The surface covered by the binder on this pilin from Eubacteriales is made up of a largely hydrophobic stretch of helix, part of a strand, and the loops around them. The binder is a nanobody (VHH). All structures and binding outcomes described here come from computation, and none has been measured.

Target sequence: MLTAIAIPVFTAQLEKSREATDQANLRSAYAEQMTNLLTWDGTSTITPITVTSKQTQPNWQSNNNASAIMIADGINGSNGQSGFSATAKTGGATWEIGADTTNMKITCK

Starting nanobody: QVQLVESGGGLVQPGRSLRLSCAASGYTLSGAVVAWYRQAPGKQRELVASILRRDVTTYADSVKGRFTISRDNGKNTVYLQMNSLKPEDTAVYYCNVFFQDYWGQGTQVTVSS

A model of the two together, with the target as the first chain:
């Protein structure tokens, strides 16, 4: 039966599409917070950005079932910043994308 | 072609001061985010100080109160004033422009008796 083979393949592709959406939203939040950090006035608090997860399975299926995935490379790779990574979450959980004005980096929790 | 040239390093005794310069050509530093990093032998490069687009400055805890980053847009140059130098400040110091992977060659600072 083609449906018995096609349903597992379709389900796996749908999860990869959910993960791609999450990664795009995380990249967008990262870019926004980086702009906020680079233009920071020195006194205000930079408000975290919340991203609600769409992925439904543990770990990143699209990245060899890794528990965390690099969303953005370190902009200055030799500056001691190793990149921006996000730990996978199940649907309805949230990532909080913050800015660390002391260490000049974007955080993800 | 963009070039960043660090200068002002040298051998100094503890407690003395140095001023490092980062001069740019082919790129305008006004409005840029510029940082100083240092790398001691056997260690990873670490952020020392940065100056943001609004001239807000940030410092690593290990150098707060001793180092001052500044910018002279008329000379297209960023400075690092290093006061009360300690042996642990010994490193090659690099300047860098954020979002542009532009680095200079580095300037050696050695603090030793």
């Amino acid at each position: 039966m083609l449906t018995a083979i096609a349903i597992p393949v379709f389900t796996a592709q749908l999860e990869k599409s959910r993960e791609a959406t999450d990664q795009a939203n995380l990249r967008s939040a990262y870019a926004e917070q980086m702009t906020n950090l680079l233009t920071w006035d020195g006194t205000s608090t930079i408000t975290p950005i919340t991203v609600t997860s769409k992925q439904t399975q543990p770990n990143w299926q699209s990245n060899n079932n890794a528990s965390a995935i690099m969303i953005a490379d370190g902009i200055n790779g030799s500056n001691g910043q190793s990149g921006f990574s996000a730990t996978a979450k199940t649907g309805g959980a949230t990532w909080e994308i913050g800015a660390d004005t002391t260490n000049m980096k974007i955080t993800c929790k | 072609q963009v070039q960043l040239v660090e200068s002002g390093g040298g051998l100094v005794q503890p407690g003395r001061s140095l001023r490092l310069s980062c001069a740019a050509s082919g790129y305008t530093l006004s409005g840029a985010v510029v940082a100083w990093y240092r790398q001691a032998p056997g260690k990873q490069r670490e952020l020392v100080a940065s100056i943001l687009r609004r001239d807000v400055t940030t410092y690593a805890d290990s150098v707060k109160g001793r180092f001052t980053i500044s910018r002279d847009n008329g000379k297209n140059t960023v400075y690092l004033q290093m006061n009360s130098l300690k042996p642990e400040d010994t490193a090659v110091y690099y300047c860098n422009v954020f979002f542009q992977d532009y680095w200079g060659q580095g300037t050696q600072v050695t603090v030793s008796s």

Residues are numbered sequentially along each chain, not by an antibody scheme. Each design adds mutations to the reference, meaning the best nanobody so far, and is compared with it.

Given T58R/F98I/D101Q, the design is expected to surpass the starting nanobody in binding, and it becomes the reference. In CDR2, Thr58 only grazes target Thr101 and Met104, whereas the longer Arg58 lies against target Trp40 and Gly42 and hydrogen-bonds to the Gly42 backbone. In CDR3, Ile98 keeps the contact with target Met104, and Gln101 trades a glancing contact with target Asn76 for packing against Ile75. The pose shifts: binder Phe99 gains target Leu37 and Ile106, while binder Arg54 and Val56 ease away from target Asp41, and Val56 from Trp40 too. No single mutation can be credited.

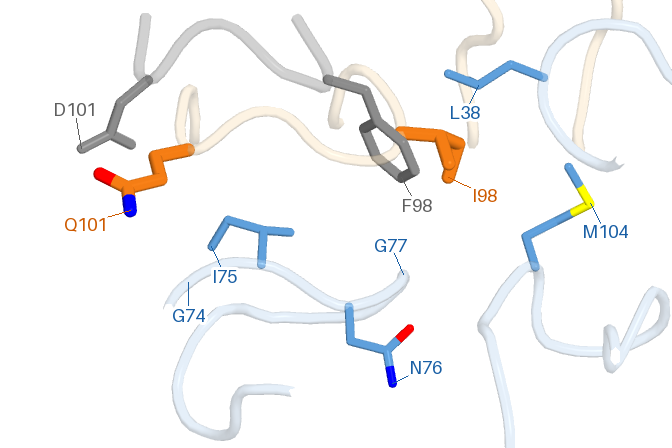
F98I and D101Q near target Ile75, Asn76 and Met104, with old side chains in gray, new ones in orange and target residues in blue. In every panel, a dashed line is a polar contact in that particular model; some don't hold up in repeat predictions, and the text doesn't count them.

In mutant R53I/V56G/F99G, predicted binding is greatly diminished, and no reliable complex emerges. In the reference, binder Phe99 nestles among target Met34, Leu37, Leu38, Asn76, Gly77 and Ile106. Glycine would leave this mostly nonpolar site empty, which probably matters more than altering binder Arg53, against target Thr39, or the peripheral Val56.

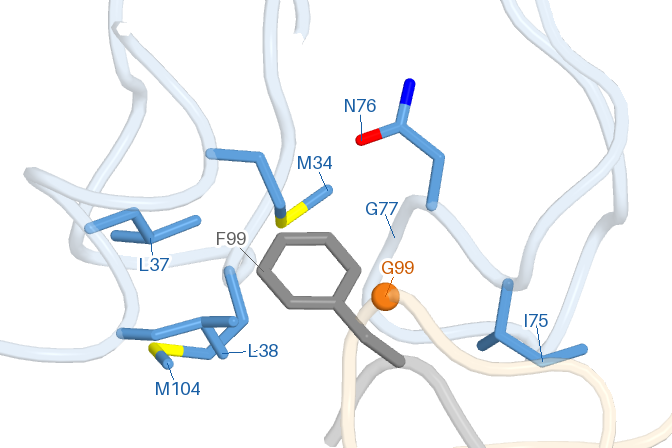
F99G among target Met34, Leu37, Leu38 and Ile75.

Introduced into the binder, V33S/F99Y/Q100Y gives a severely compromised computed affinity and an uncertain pose. Serine offers target Leu38 less hydrophobic surface than binder Val33 does, and Tyr99 may force a hydroxyl into nonpolar surroundings. Binder Gln100 only skims target Ile75, so it has little contact to lose.

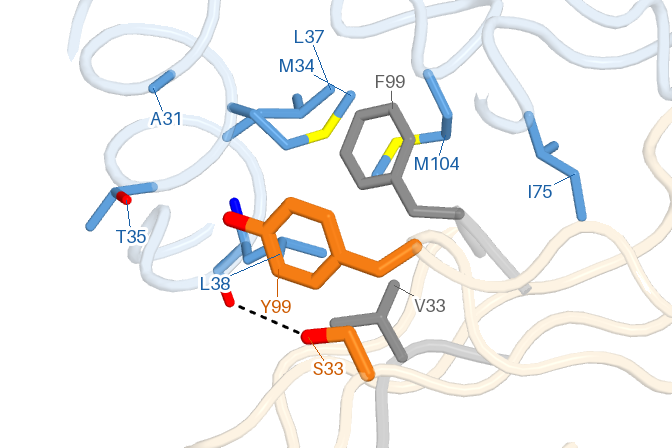
F99Y and V33S beside target Met34, Leu37 and Leu38.

Were the binder to take on S50D/L52K/F99W, the predicted result would be a large loss of binding. The design cannot be placed with confidence. Charges arrive where binder Leu52 meets target Trp40 and binder Ser50 brushes target Met104, and tryptophan may be too bulky for the site that holds Phe99.

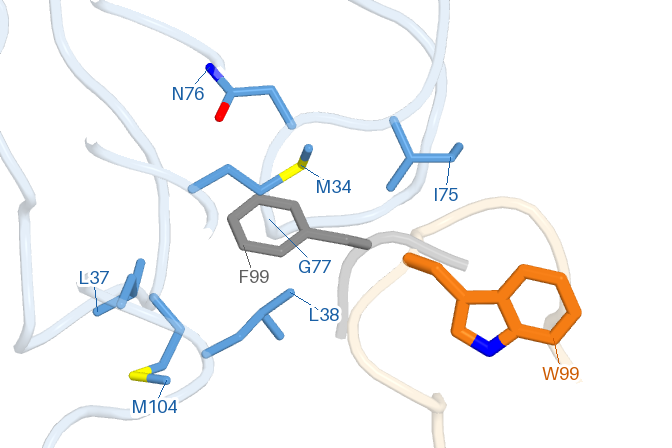
F99W laid onto the reference pose, near target Met34, Leu37 and Leu38.

Introducing L52V/R53Y/F99L is predicted to lower binding sharply, leaving no dependable pose. Binder positions 52 and 99 stay hydrophobic but shrink, which suggests that reach and shape matter at target Trp40 and along the helix. The tyrosine replacing binder Arg53 beside target Thr39 may also contribute.

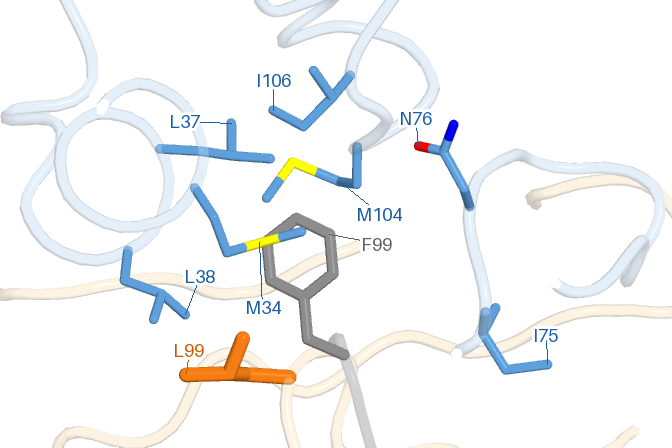
F99L with target Met34, Leu37, Leu38 and Ile106.

Set against the reference, V33I/L52R/I98A comes out far worse in modelled binding, with its placement unresolved. Arg52 brings a charge to the nonpolar contact with target Trp40, and Ala98 is probably too short to cover target Met104. Ile33, next to target Leu38, is chemically the mildest change.

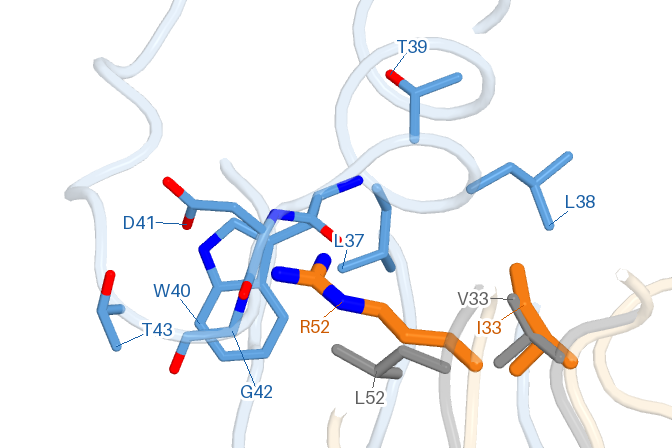
L52R and V33I superimposed on the reference pose, beside target Leu38, Thr39 and Trp40.

Given V33Y/R58Y/N96H, the design is expected to fall far short of the reference in binding, and it finds no convincing pose. A ring in place of binder Val33 may crowd target Leu38, and Tyr58 is unlikely to reproduce arginine's contacts with target Trp40 and Gly42. Binder Asn96 has no stable partner in the reference.

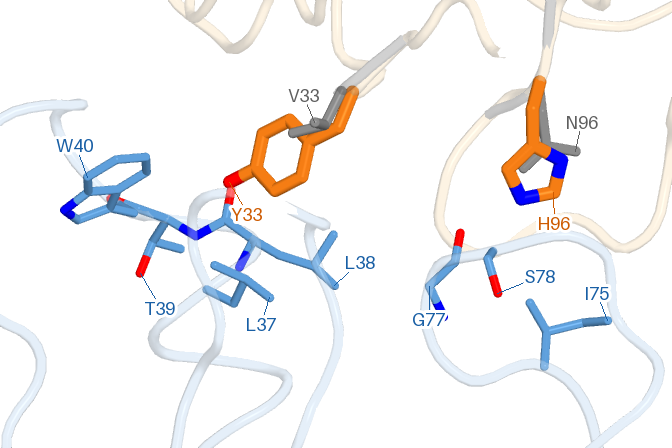
V33Y and N96H overlaid on the reference pose, with target Leu38, Ile75 and Ser78.

Mutant S50N/R53K/R58K shows much weaker predicted binding and no well-defined complex. Both lysines keep their positive charge, so charge alone seems insufficient near target Thr39, Trp40 and Gly42. Lysine lacks arginine's flat, multiply hydrogen-bonding guanidinium group, although the larger Asn50 near target Met104 could also be responsible.

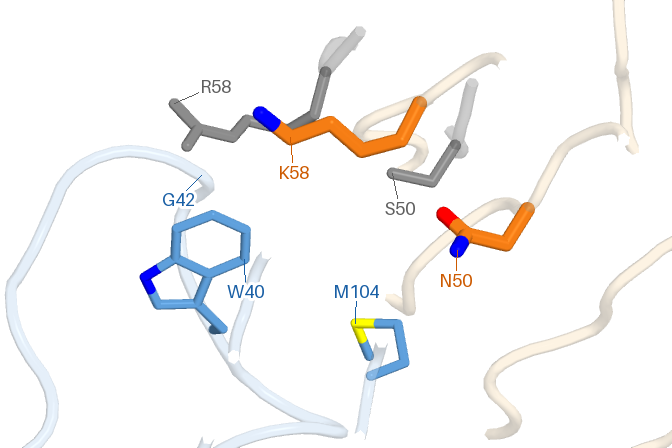
R58K and S50N near target Trp40, Gly42 and Met104.

Once in the binder, V33F/R58I/Q100M gives a greatly reduced predicted affinity, and the pose becomes doubtful. Phe33 may be too large beside target Leu38, and the Ile58 side chain cannot hydrogen-bond to target Gly42. Met100 replaces a residue only marginally in contact with target Ile75.

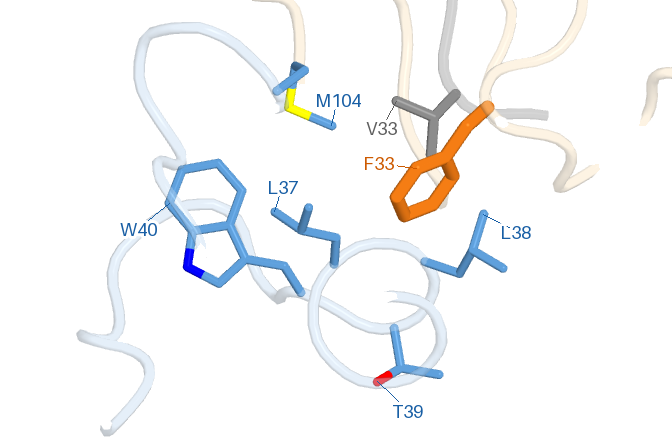
V33F beside target Leu37, Leu38 and Met104.

Were the binder to carry G31D/L52K/R58N, a steep loss of binding would be expected. No trustworthy arrangement is found. Binder Gly31 makes no persistent contact in the reference, so the likelier cause is the replacement of both Leu52 and Arg58, which together cover target Trp40.

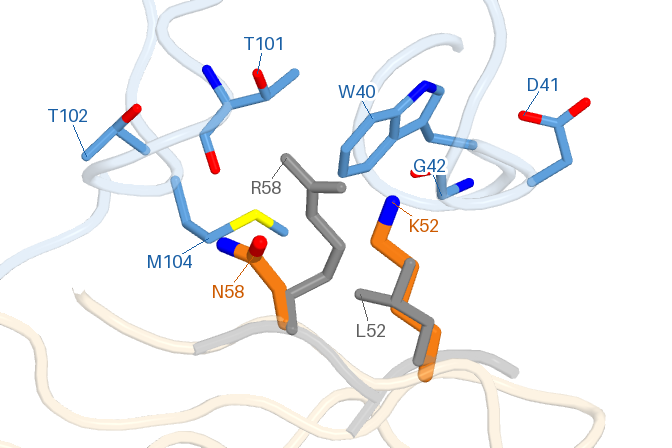
L52K and R58N placed on the reference pose, near target Trp40, Asp41 and Gly42.

Introducing L52P/R53K/F99M lowers computed binding drastically and leaves the orientation unsettled. Methionine is hydrophobic but lacks the rigid, flat face that binder Phe99 presents to the target helix. Proline may also distort CDR2 where binder Leu52 and Arg53 meet target Trp40 and Thr39.

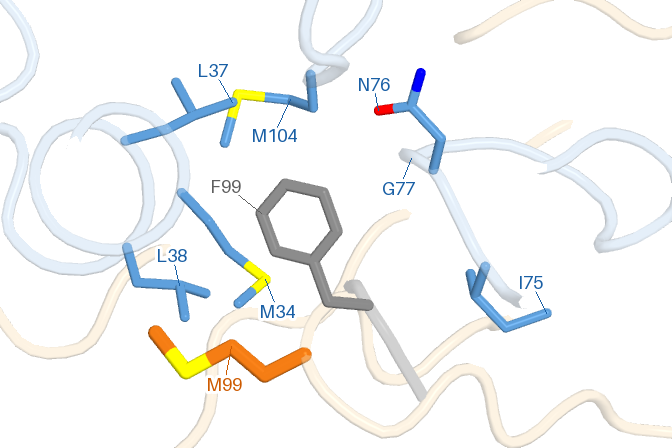
F99M laid onto the reference pose, among target Met34, Leu37 and Leu38.

Compared with the reference, V33N/S50R/F99P is far worse in predicted binding and has no credible pose. Proline removes the aromatic ring from the target helix and constrains the CDR3 backbone. Polar Asn33 and charged Arg50 also seem poor partners for target Leu38 and Met104.

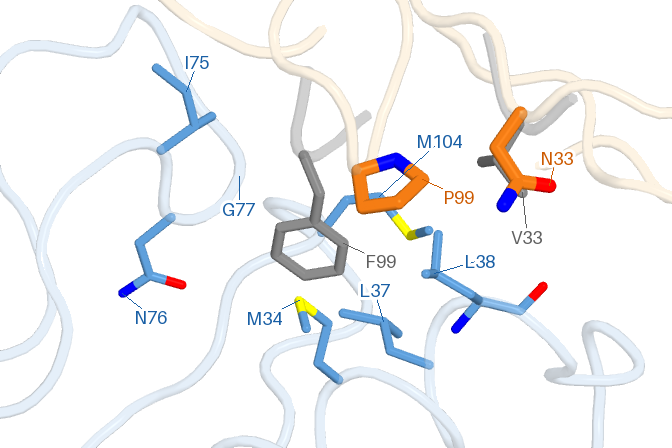
F99P and V33N overlaid on the reference pose, with target Met34, Leu37 and Leu38.

With L52I/R53N/R58D, the design is expected to bind far less well than the reference, and its position on the target is uncertain. CDR2 loses two arginines and gains an acid near the target segment from Thr39 to Gly42, where Asp41 might repel it. Isoleucine's different branching may also fit target Trp40 less well.

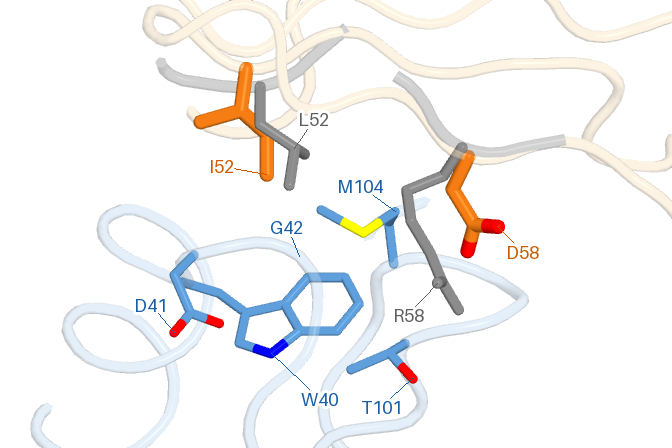
L52I and R58D superimposed on the reference pose, near target Trp40, Asp41 and Gly42.

For mutant N96L/I98V/Q101L, modelled binding is much diminished, with no secure pose. Val98 shortens the side chain resting on target Met104, and Leu101 replaces the glutamine against target Ile75. These contacts do not readily explain so large a loss.

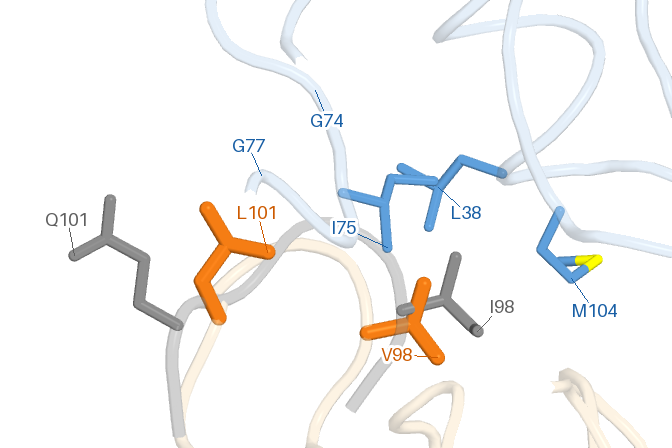
Q101L and I98V with target Gly74, Ile75 and Met104.

Introduced into the binder, V56I/Q100K/Q101D gives an improved predicted affinity, and the design becomes the reference. Where binder Val56 only skirts target Asp41 and Gly42, the larger Ile56 packs against Asp41. Lys100 lightly touches target Ile75 and now Asn76, while Asp101, the starting residue restored, keeps the contact with Ile75. The added packing is a plausible source of the gain, but the mutations are not separated.

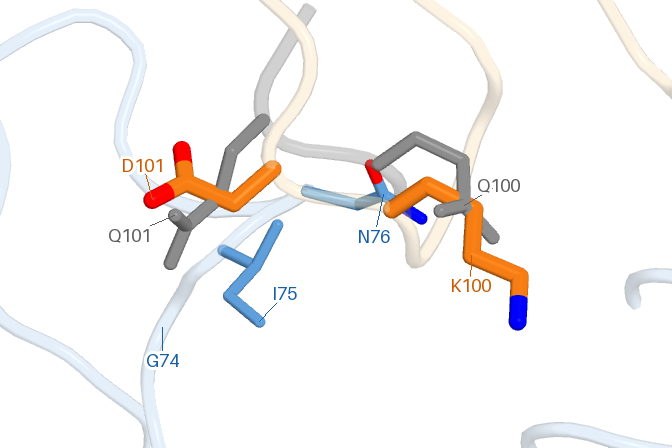
Q101D and Q100K beside target Gly74, Ile75 and Asn76.

Were the binder to acquire S50N/V97W/I98M, the result would be a major loss of predicted binding, with no reliable placement. Tryptophan adds considerable bulk where binder Val97 just reaches target Asn76, and Met98 reshapes the contact with target Met104. Binder Ser50 has no steady contact here, although both designs containing S50N fare badly.

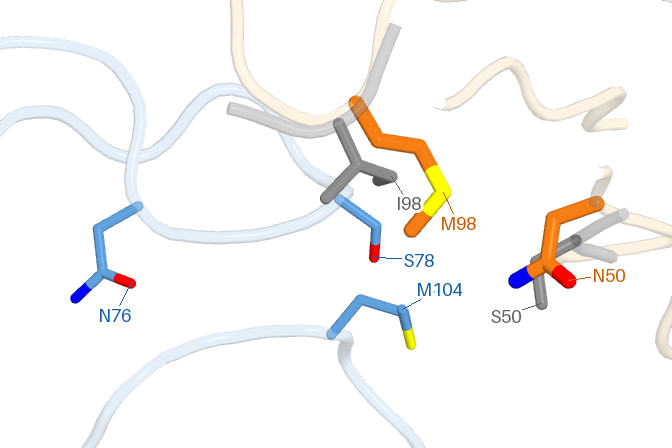
I98M and S50N near target Asn76, Ser78 and Met104.

Introducing V33I/N96S/D101Q is predicted to raise binding, and these mutations are carried forward. Ile33 keeps target Leu38 and adds Met104, suggesting that V33I/L52R/I98A suffers mainly from its other mutations. Gln101 moves from target Ile75 to Asp73, packing against it and hydrogen-bonding to its backbone, while position 96 remains marginal, grazing target Ile75 instead of Asn76. As the pose shifts, binder Tyr37 meets target Gly80, the binder Phe99 backbone bonds to that of target Ile75, and binder Arg58 exchanges its bond to target Gly42 for one to the Thr101 backbone. Binder Arg45 and Leu47 lose target Asn79 and Met104, respectively.

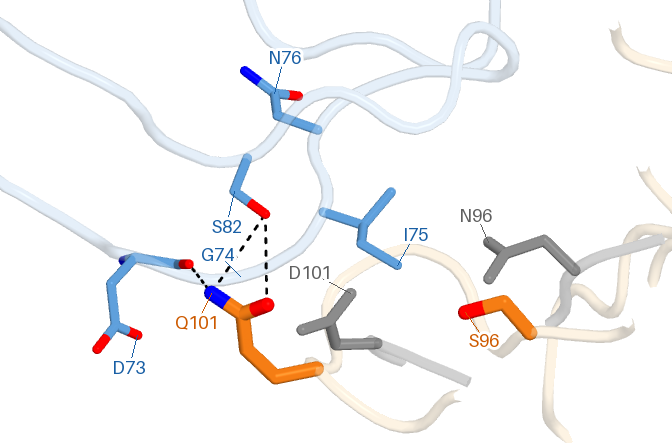
D101Q and N96S with target Asp73, Ile75 and Asn76.

This design, V33I/V56I/T58R/N96S/F98I/Q100K/D101Q relative to the start, is the best overall. Its predicted binding is far better than that of the starting nanobody, and its interface is modelled with confidence.

Final nanobody: QVQLVESGGGLVQPGRSLRLSCAASGYTLSGAIVAWYRQAPGKQRELVASILRRDITRYADSVKGRFTISRDNGKNTVYLQMNSLKPEDTAVYYCSVIFKQYWGQGTQVTVSS

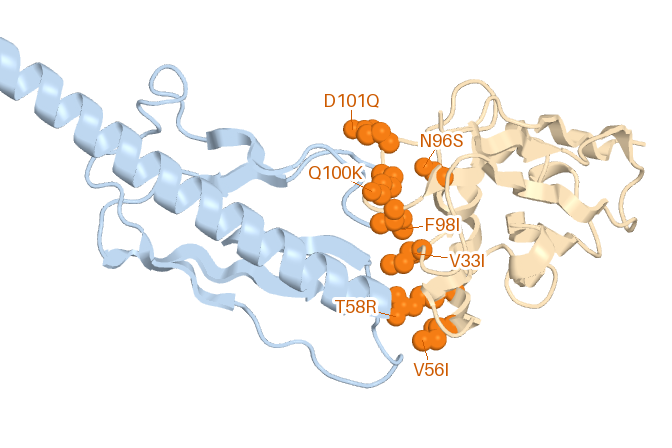
The final complex, with the target in pale blue, the binder in pale orange and side chains that differ from the start as orange spheres.

The predictions favor a binder built around Phe99, whose ring lies among target Met34, Leu37, Leu38, Asn76 and Ile106. They also favor a medium-sized aliphatic residue at position 33 against target Leu38, leucine at 52 against target Trp40 and Met104, and arginine at 58, which covers Trp40 and bonds to the backbone of target Thr101 and Thr102. Further hydrogen bonds reach the target backbone at Ile75 from the binder main chain at 99 and 100, at Asp73 from binder Gln101, and at Ser78 from framework Tyr37. Binder Arg54 and Trp103 add packing against target Asp41 and Ile75, respectively.

The predictions disfavor replacing binder Phe99, Leu52 or Arg58, even with similar residues, and placing polar or aromatic side chains at position 33. Because mutations always arrive in groups, these preferences are inferences, but they point to keeping those anchors and making modest changes around them.